Sequence variants of a minibinder against a TPM domain-containing protein

The target was a TPM domain-containing protein from Bacteroidota.

Target sequence: MAEKLFSPEQKKEIVSAIQRAETMTSGEIQVHIENTCKGDVLDRAAEVFESLKMYQTKDRNGVLIYLAVKDQKFAILGDAGINSKVPNGFWEDTKNLMAGFFRQGKFSQGLIEGIQHAGCQLSTHFPYDAEGDQNELSDEISFG

Starting binder sequence: MTDKEKLKLAFEFLKEHREEFEKLAKKFGVSFDRVVRFVARRALISENPEAFKETAFAFLLNFEYK

Predicted complex (target, then binder):
Amino acid sequence: MAEKLFSPEQKKEIVSAIQRAETMTSGEIQVHIENTCKGDVLDRAAEVFESLKMYQTKDRNGVLIYLAVKDQKFAILGDAGINSKVPNGFWEDTKNLMAGFFRQGKFSQGLIEGIQHAGCQLSTHFPYDAEGDQNELSDEISFG
Amino acid sequence: MTDKEKLKLAFEFLKEHREEFEKLAKKFGVSFDRVVRFVARRALISENPEAFKETAFAFLLNFEYK
């Protein structure tokens, strides 16, 4: 359903942004998109985070970007490792950047910018470790 | 597990990690009560106690846009 709001090219661009960010860090970024969010968006994002097993990173550095397009809600959920490292106000800044695009209906652009913004922080605090790093989670977009 | 057992687990976990959850509340500018409610809901919704404990610290602001 929500998948139909994105062209094949837009989906490829989002996946490429995830892949580029993950080449610079041991952290993992996932995107989950659905039309509507039952209840509180943070609770739903946490439920998705759990179902995608995003807590299973070595450094607790998974980041979920959740978007409910028709409800006009999104959330950015970081695991304990990345949350302990980011400066105060960073996720608020990421939110403001992404919300600006979403208000214009530029959903793929907003997701890509959010991915890049989160990726910079992940690479700063959890740089890529060529010796032991593997992609621990899927790069594909999760649709609900 | 019953909901009563899940809530007991959540409050024991909050007590065990109180300082960590207080730091989390301060970092994100939310009340400790908001954190308590989130953790309680995580315990009620989570697949099992291990998943609850692993996701209780995954926390960020929710956002709306219009």
């Amino acid at each position: 359903m929500a998948e139909k709001l994105f062209s094949p090219e837009q989906k490829k661009e989002i996946v490429s942004a995830i892949q580029r960010a993950e080449t610079m860090t041991s952290g993992e970024i996932q995107v989950h998109i659905e039309n509507t969010c039952k209840g509180d968006v943070l609770d739903r994002a946490a439920e998705v985070f759990e179902s995608l097993k995003m807590y299973q990173t070595k450094d607790r550095n998974g980041v979920l970007i959740y978007l409910a397009v028709k409800d006009q809600k999104f959330a950015i959920l970081g695991d304990a490792g990345i949350n302990s490292k980011v400066p105060n106000g960073f996720w608020e800044d990421t939110k403001n950047l992404m919300a600006g695009f979403f208000r214009q209906g530029k959903f793929s652009q907003g997701l890509i910018e959010g991915i890049q913004h989160a990726g910079c922080q992940l690479s700063t605090h959890f740089p890529y470790d060529a010796e032991g790093d593997q992609n621990e989670l899927s790069d594909e977009i999760s649709f609900g | 597990m019953t909901d009563k057992e899940k809530l007991k687990l959540a409050f024991e976990f909050l007590k065990e990690h109180r300082e960590e959850f207080e730091k989390l509340a301060k970092k994100f500018g939310v009340s400790f009560d908001r954190v308590v409610r989130f953790v309680a809901r995580r315990a009620l919704i989570s697949e099992n106690p291990e998943a609850f404990k692993e996701t209780a610290f995954a926390f960020l602001l929710n956002f709306e846009y219009k």

All structures and binding effects described here were computed, and none was measured.

The p.Ser46Lys/p.Ala58Asn/p.Tyr65Ser variant was predicted to be a weaker binder than the parent sequence, the best design so far. It could not be placed reliably on the target. In the parent, binder Ser46 hydrogen-bonded to target Glu50, binder Ala58 rested on target Phe49 and Leu77, and binder Tyr65 lay among target Leu67, Phe74, Phe102 and Phe107. Removing a ring from such hydrophobic surroundings was plausibly costly, although the three effects could not be separated.

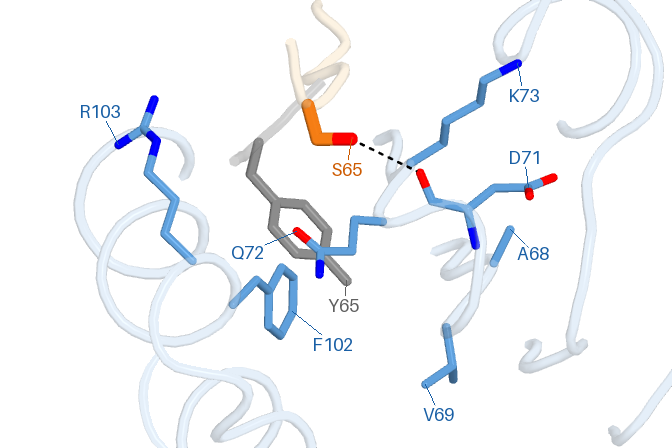
Close-up of p.Tyr65Ser with target Gln72, Phe102 and Arg103, showing the old side chain in gray, the new one in orange and target residues in blue. Each close-up shows one of several predicted models, with close polar atoms joined by dashes; the discussion ignores those that don't recur across predictions.

Introducing p.Arg42Trp/p.Thr55Tyr/p.Phe59Asp was likely a major setback for binding, and no dependable complex emerged. Binder Arg42 had formed a salt bridge with target Glu50, which tryptophan cannot do. Binder Thr55 had fitted against target Phe49, Glu50 and Tyr55, where a ring may have been too bulky, and binder Phe59 had paired its backbone with target Gly78.

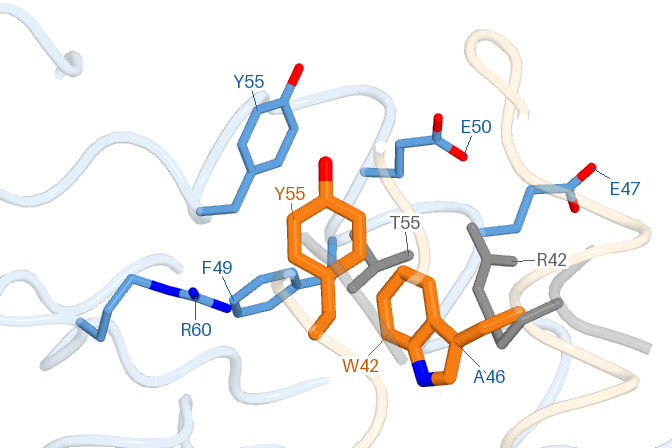
Substitutions p.Thr55Tyr and p.Arg42Trp with target Phe49, Glu50 and Tyr55.

The model indicated that p.Arg34Ile/p.Phe59Leu weakened the interface, leaving the binder's position uncertain. Binder Arg34 had only grazed target Leu42, and binder Phe59 had held target Gly78 through its backbone, so the old contacts offered little explanation.

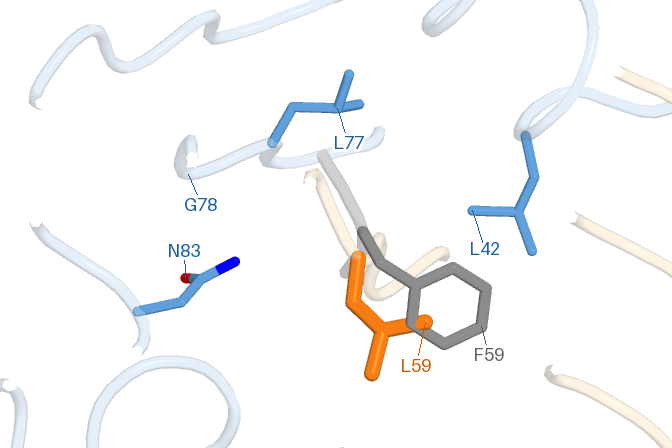
Substitution p.Phe59Leu with target Leu42, Leu77 and Gly78.

The p.Ser46Arg/p.Ala58Lys variant was computed to bind less well than the parent sequence and had no well-defined placement. It removed the binder serine that hydrogen-bonded to target Glu50 and introduced a charge where alanine had met target Phe49 and Leu77. That nonpolar patch may have disfavored both lysine and the earlier asparagine, but binder position 46 had changed in both variants too.

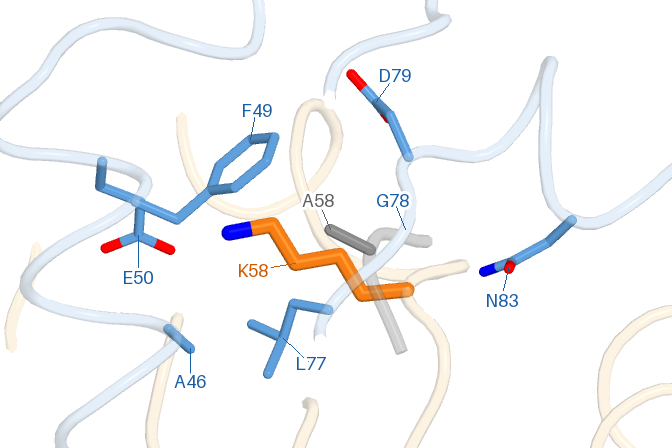
Substitution p.Ala58Lys with target Phe49, Leu77 and Asp79.

The combination p.Phe28Trp/p.Leu61Ile/p.Phe63Val was probably a step backward, and its binding mode was unresolved. Binder Phe28 had contacted target Asn83 and Trp91, while binder Leu61 had made only glancing contact. Binder Phe63, on the strand that paired with the target's sheet, had covered target Phe74 and Lys95, which the shorter valine might not have reached.

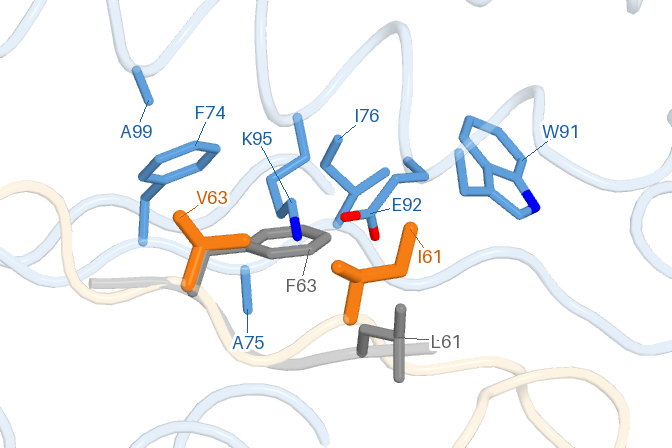
Substitutions p.Phe63Val and p.Leu61Ile with target Phe74, Ile76, Trp91 and Lys95.

In the model, p.Tyr65Phe/p.Lys66Gln left the interface intact, with binding about the same. Binder Phe65 kept tyrosine's packing and its backbone pairing with target Gln72, suggesting that the ring mattered more than the hydroxyl. Binder residue 66 merely brushed target Gln72 and Arg103 in either form. The parent sequence was retained.

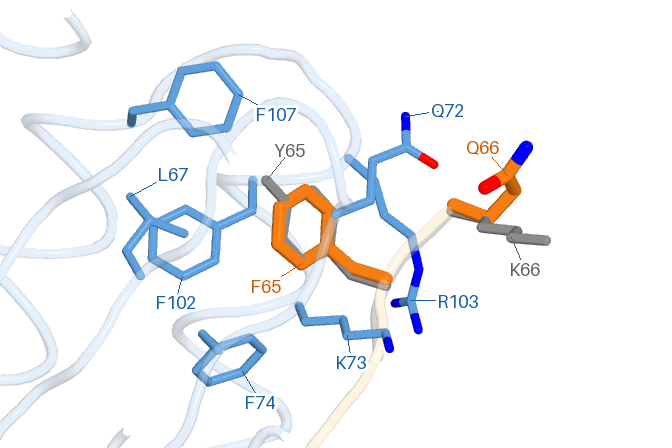
Substitutions p.Tyr65Phe and p.Lys66Gln with target Leu67, Gln72, Phe102 and Phe107.

The p.Arg41Lys variant was essentially no different from the parent sequence in predicted binding. Lysine kept the positive charge on the binder's second helix and its salt bridge to target Asp43. Binder Arg34 gained a salt bridge to target Asp40 without evident benefit, and the substitution was not kept.

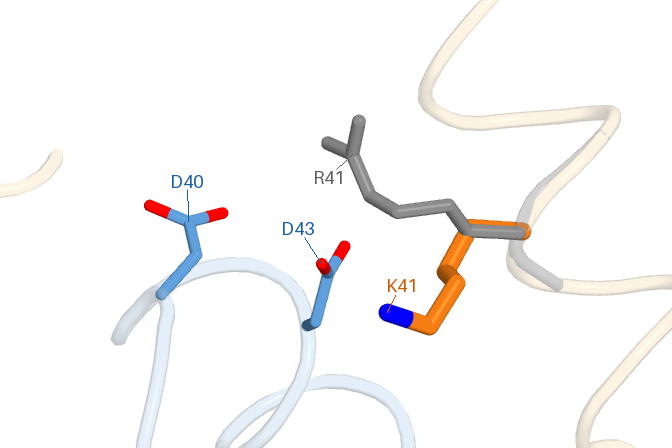
Substitution p.Arg41Lys with target Asp40 and Asp43.

The pair p.Phe28Leu/p.Phe63Ile was likely a setback, and no trustworthy complex was obtained. It removed the binder rings that had met target Trp91 and Phe74, respectively. Aliphatic side chains may have covered these aromatic surfaces poorly, though either substitution could have been responsible.

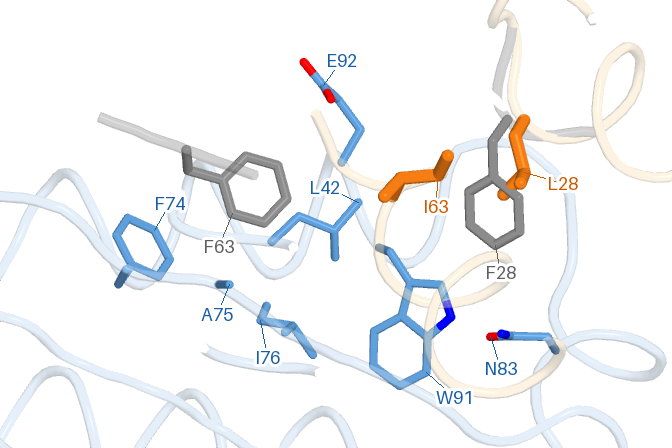
Substitutions p.Phe63Ile and p.Phe28Leu with target Phe74, Asn83 and Trp91, the variant laid onto the earlier design's pose.

According to the model, p.Arg41Gln/p.Tyr65Trp strengthened the interface. Binder Trp65 kept tyrosine's contacts and added a hydrogen bond to the backbone of target Phe102. Binder Gln41 still touched target Asp43 but gave up the salt bridge. Elsewhere in the binder, Arg34 paired with target Asp40, the Phe57 backbone bonded to target Asn83, and Phe28 left target Trp91. The larger ring was a plausible, though untested, source of the gain. This variant became the parent sequence.

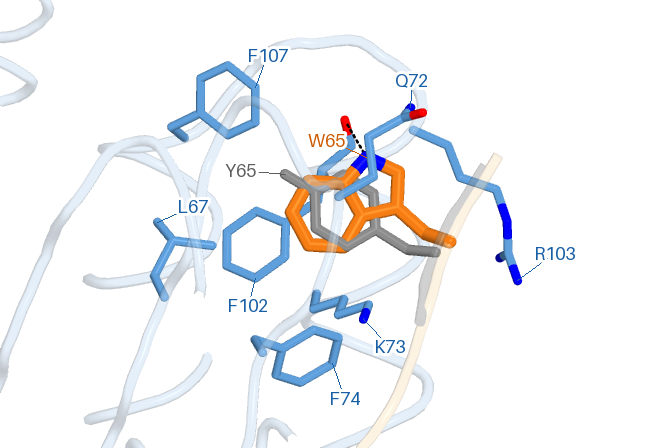
Substitution p.Tyr65Trp with target Leu67, Phe74, Phe102 and Phe107.

The p.Leu60Lys variant was predicted to be a far weaker binder than the parent sequence and could not be positioned with confidence. Leu60, on the binder's strand, had nestled against target Leu42, Ala75 and Leu77. Lysine probably paid to shed water there without finding a compensating partner.

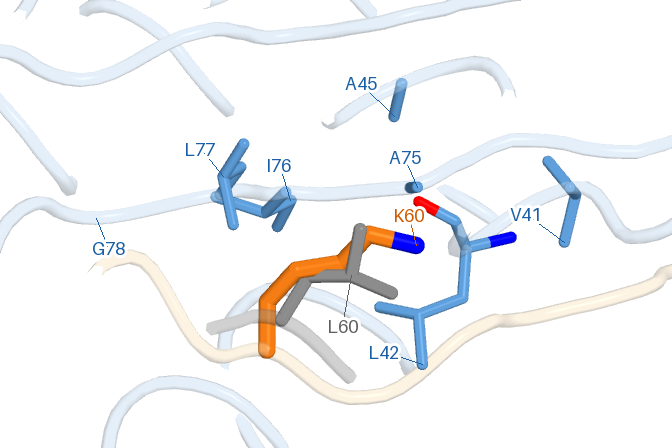
Substitution p.Leu60Lys with target Leu42, Ala75 and Leu77.

Introducing p.Ile45Thr/p.Ala58Leu was likely an improvement. Binder Leu58, just before the strand, kept alanine's contacts with target Phe49 and Leu77 and also reached Ala46 and Asp79, consistent with room for a larger nonpolar group. Binder Thr45 touched target Glu47 as isoleucine had. Binder Arg34 gained a salt bridge to target Asp43, while binder Thr55 lost target Phe49. Neither substitution was tested alone, and both were carried forward.

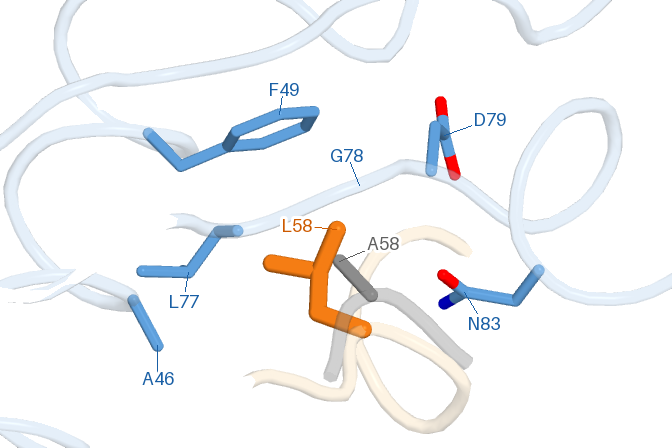
Substitution p.Ala58Leu with target Ala46, Phe49, Leu77 and Asp79.

The model indicated that p.Lys27Val greatly weakened the interface. Lys27, on the binder's first helix, had hydrogen-bonded to the backbone of target Asn83, Ser84 and Val86, whereas valine only skimmed target Asn88. The salt bridge from binder Arg34 to target Asp43 also disappeared. Lysine's long reach and amino group apparently suited the carbonyls exposed at this target helix end.

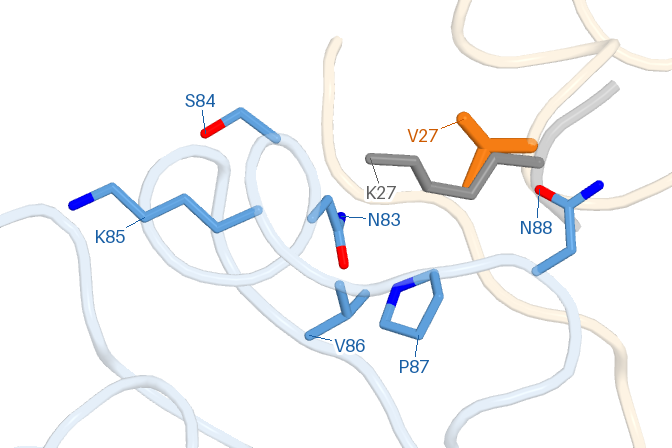
Substitution p.Lys27Val with target Asn83, Ser84, Val86 and Asn88.

The p.Phe38Ser/p.Phe59Met variant was computed to bind about as well as the parent sequence, although the binder shifted. Binder Ser38 lost phenylalanine's contact with target Ala46, and binder Met59 exchanged backbone pairing with target Gly78 for packing against Leu42, Asp43 and Ala46. Binder Leu61 reached target Ala80, Asn83 and Ser84, while binder Lys27 and Phe28 lost contacts around target Asn83. Gains and losses seemed to cancel, and the parent stood.

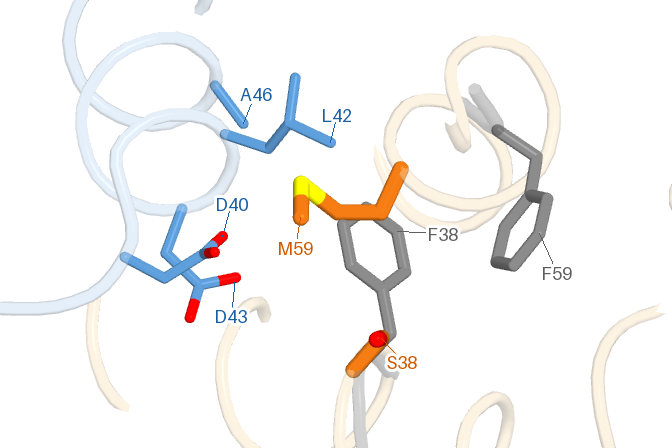
Substitutions p.Phe59Met and p.Phe38Ser with target Leu42, Asp43 and Ala46, the old binder laid onto the new pose.

The pair p.Phe59Glu/p.Leu61His was likely a large setback. Both binder residues kept their backbone pairing, with target Gly78 and Ile76 respectively, and Glu59 now lay against target Gly78 and Asn83. His61, however, lacked leucine's packing on target Trp91 and Glu92. Binder Lys27, Phe28 and Arg34 also lost contacts, suggesting that the polar pair seated poorly in this background.

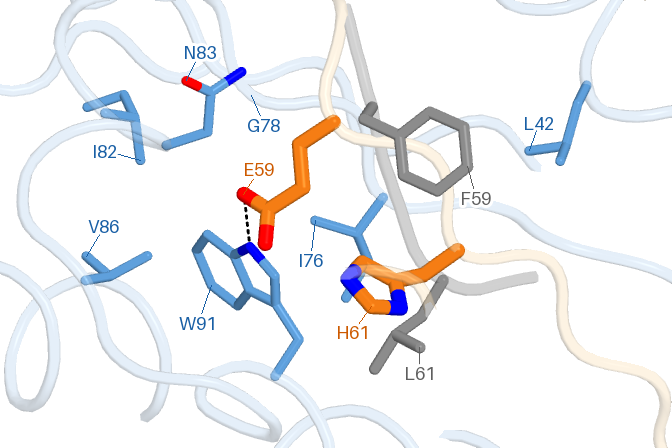
Substitutions p.Phe59Glu and p.Leu61His with target Ile76, Gly78, Asn83 and Trp91.

In the model, p.Phe59Glu/p.Glu64Asp severely weakened the interface. Binder residue 59 lost its backbone pairing with target Gly78, and binder Asp64, perhaps too short, lost glutamate's contact with target Lys73. Neither held the target consistently, and binder Phe28 parted from target Asn83.

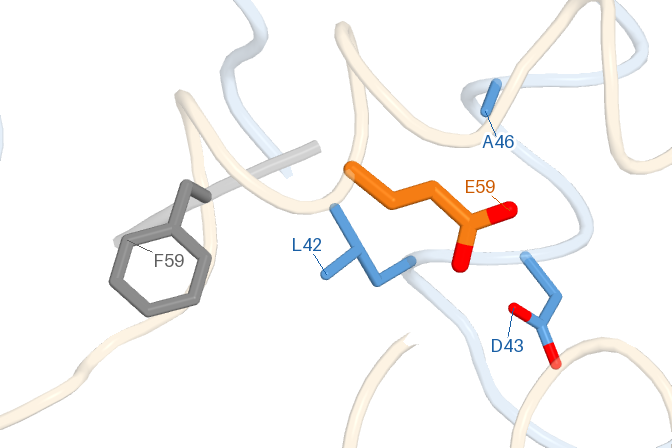
Substitution p.Phe59Glu with target Leu42, Asp43 and Ala46, the old binder laid onto the new pose.

The p.Arg42Tyr/p.Leu58Ala variant was predicted to bind far more weakly than the parent sequence, with no credible placement. It removed both the binder's salt bridge to target Glu50 and the leucine that spanned target Ala46, Phe49, Leu77 and Asp79. Because earlier designs had docked with alanine at binder position 58, suspicion fell on the loss of Arg42.

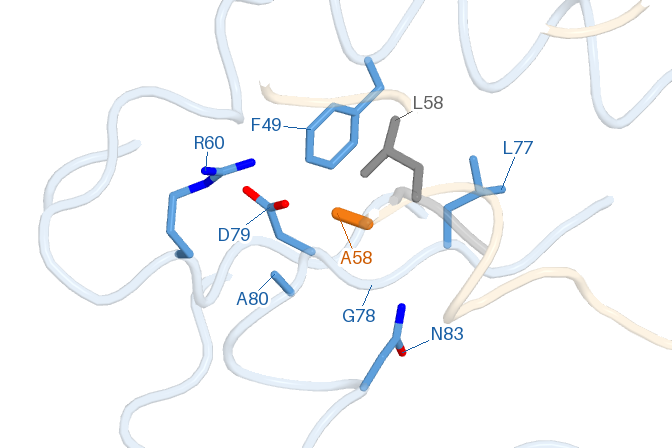
Substitution p.Leu58Ala with target Phe49, Leu77 and Asp79.

The combination p.Val30Leu/p.Phe59Glu/p.Leu61His was likely an improvement. Leu30, in a binder loop, reached target Leu42, where valine had made no lasting contact. With backbone pairing preserved, binder Glu59 met target Asn83 and hydrogen-bonded to Trp91, and binder His61 lay against Trp91 as leucine had. Binder Lys27 traded its bond to target Ser84 for another to Asn83, while binder Thr55 and Phe57 lost contacts. Glu59 and His61 had fared badly on the same parent without Leu30, so Leu30 made the difference, perhaps by seating the binder so that the polar pair could engage Trp91. All three were carried forward.

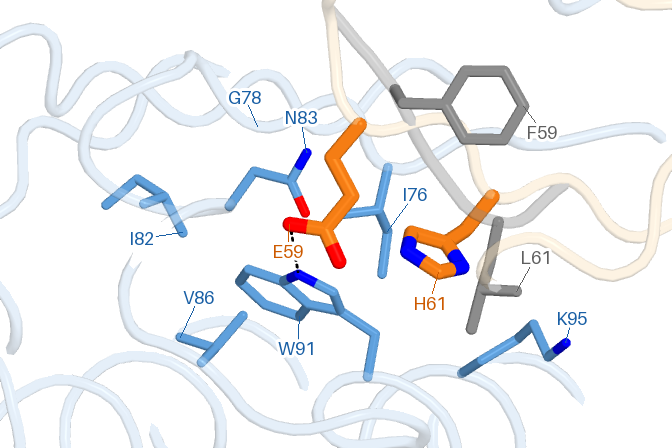
Substitutions p.Phe59Glu and p.Leu61His with target Ile76, Gly78, Asn83 and Trp91.

The model indicated that p.Thr45His/p.Ala51Trp sharply weakened the interface. Binder His45 scarcely reached target Glu47, which threonine had contacted. On the binder's third helix, Trp51 met target Tyr55 in place of alanine's partner Glu50, and binder Thr55 lost that tyrosine. The larger residues may have crowded this edge, and a regained bond from binder Phe57 to target Asn83 did not compensate.

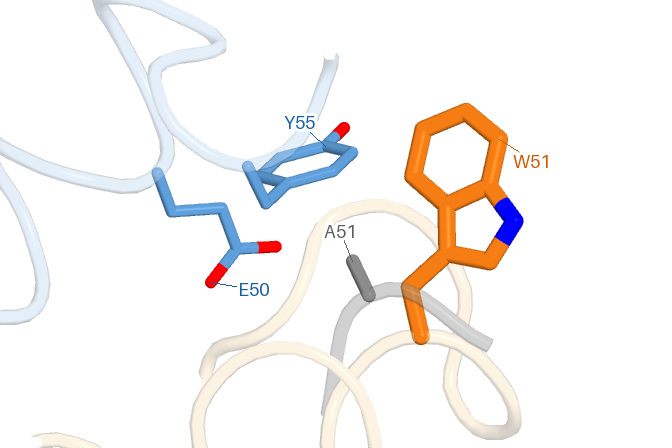
Substitution p.Ala51Trp with target Glu50 and Tyr55.

The p.Phe63Tyr variant was predicted to be a stronger binder than the parent sequence and was adopted. Binder Tyr63 kept the backbone pairing with target Phe74 and the packing on Phe74, Ala99 and Arg103, and added a hydrogen bond to Arg103. That bond, presumably from the new hydroxyl, seemed to outweigh lost contacts between binder residue 63 and target Lys95, binder Leu60 and target Leu77, and binder Trp65 and the backbone of target Phe102.

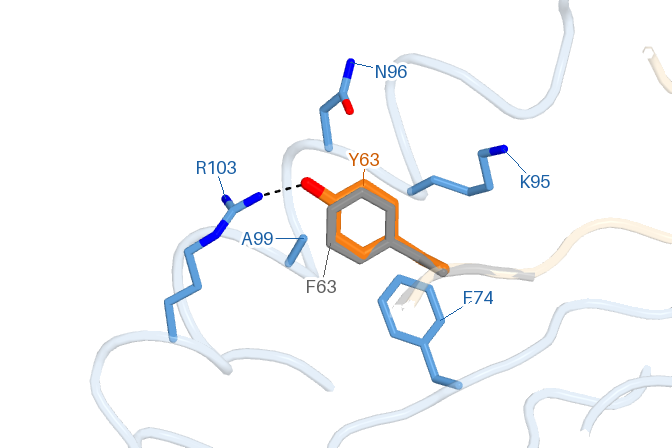
Substitution p.Phe63Tyr with target Phe74, Ala99 and Arg103.

The best design overall carried p.Val30Leu/p.Arg41Gln/p.Ile45Thr/p.Ala58Leu/p.Phe59Glu/p.Leu61His/p.Phe63Tyr/p.Tyr65Trp. It was predicted to bind far better than the starting sequence, with a confidently modelled interface.

Final binder sequence: MTDKEKLKLAFEFLKEHREEFEKLAKKFGLSFDRVVRFVAQRALTSENPEAFKETAFLELHNYEWK

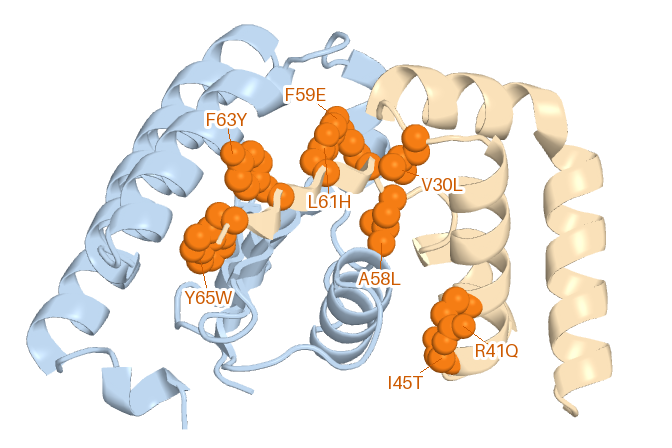
The whole final complex, with the target in pale blue, the binder in pale orange and the side chains that differ from the start as orange spheres.

The predictions favored a binder strand whose residues 59, 61, 63 and 65 paired through the backbone with target Gly78, Ile76, Phe74 and Gln72. They favored a large aromatic residue at binder position 65, among target Leu67, Phe102 and Phe107, and tyrosine at 63, where it could cover target Phe74 and bond to Arg103. Leucines suited binder positions 30 and 60, against target Leu42, and 58, against target Phe49. Around this core, the favored designs kept binder Lys27 for the target backbone near Asn83, binder Phe28 beside it and binder Arg42 for target Glu50, whereas a charge at binder position 41 appeared dispensable.

The clearest things to avoid were lysine at binder position 60 and valine at 27, each tested alone. Glutamate at 59 with histidine at 61 was favored only in the company of Leu30. On evidence from combined substitutions alone, the predictions also argued against rings at binder position 42, bulky residues at 45, 51 and 55, polar residues at 58, and loss of the ring at 63 or 65.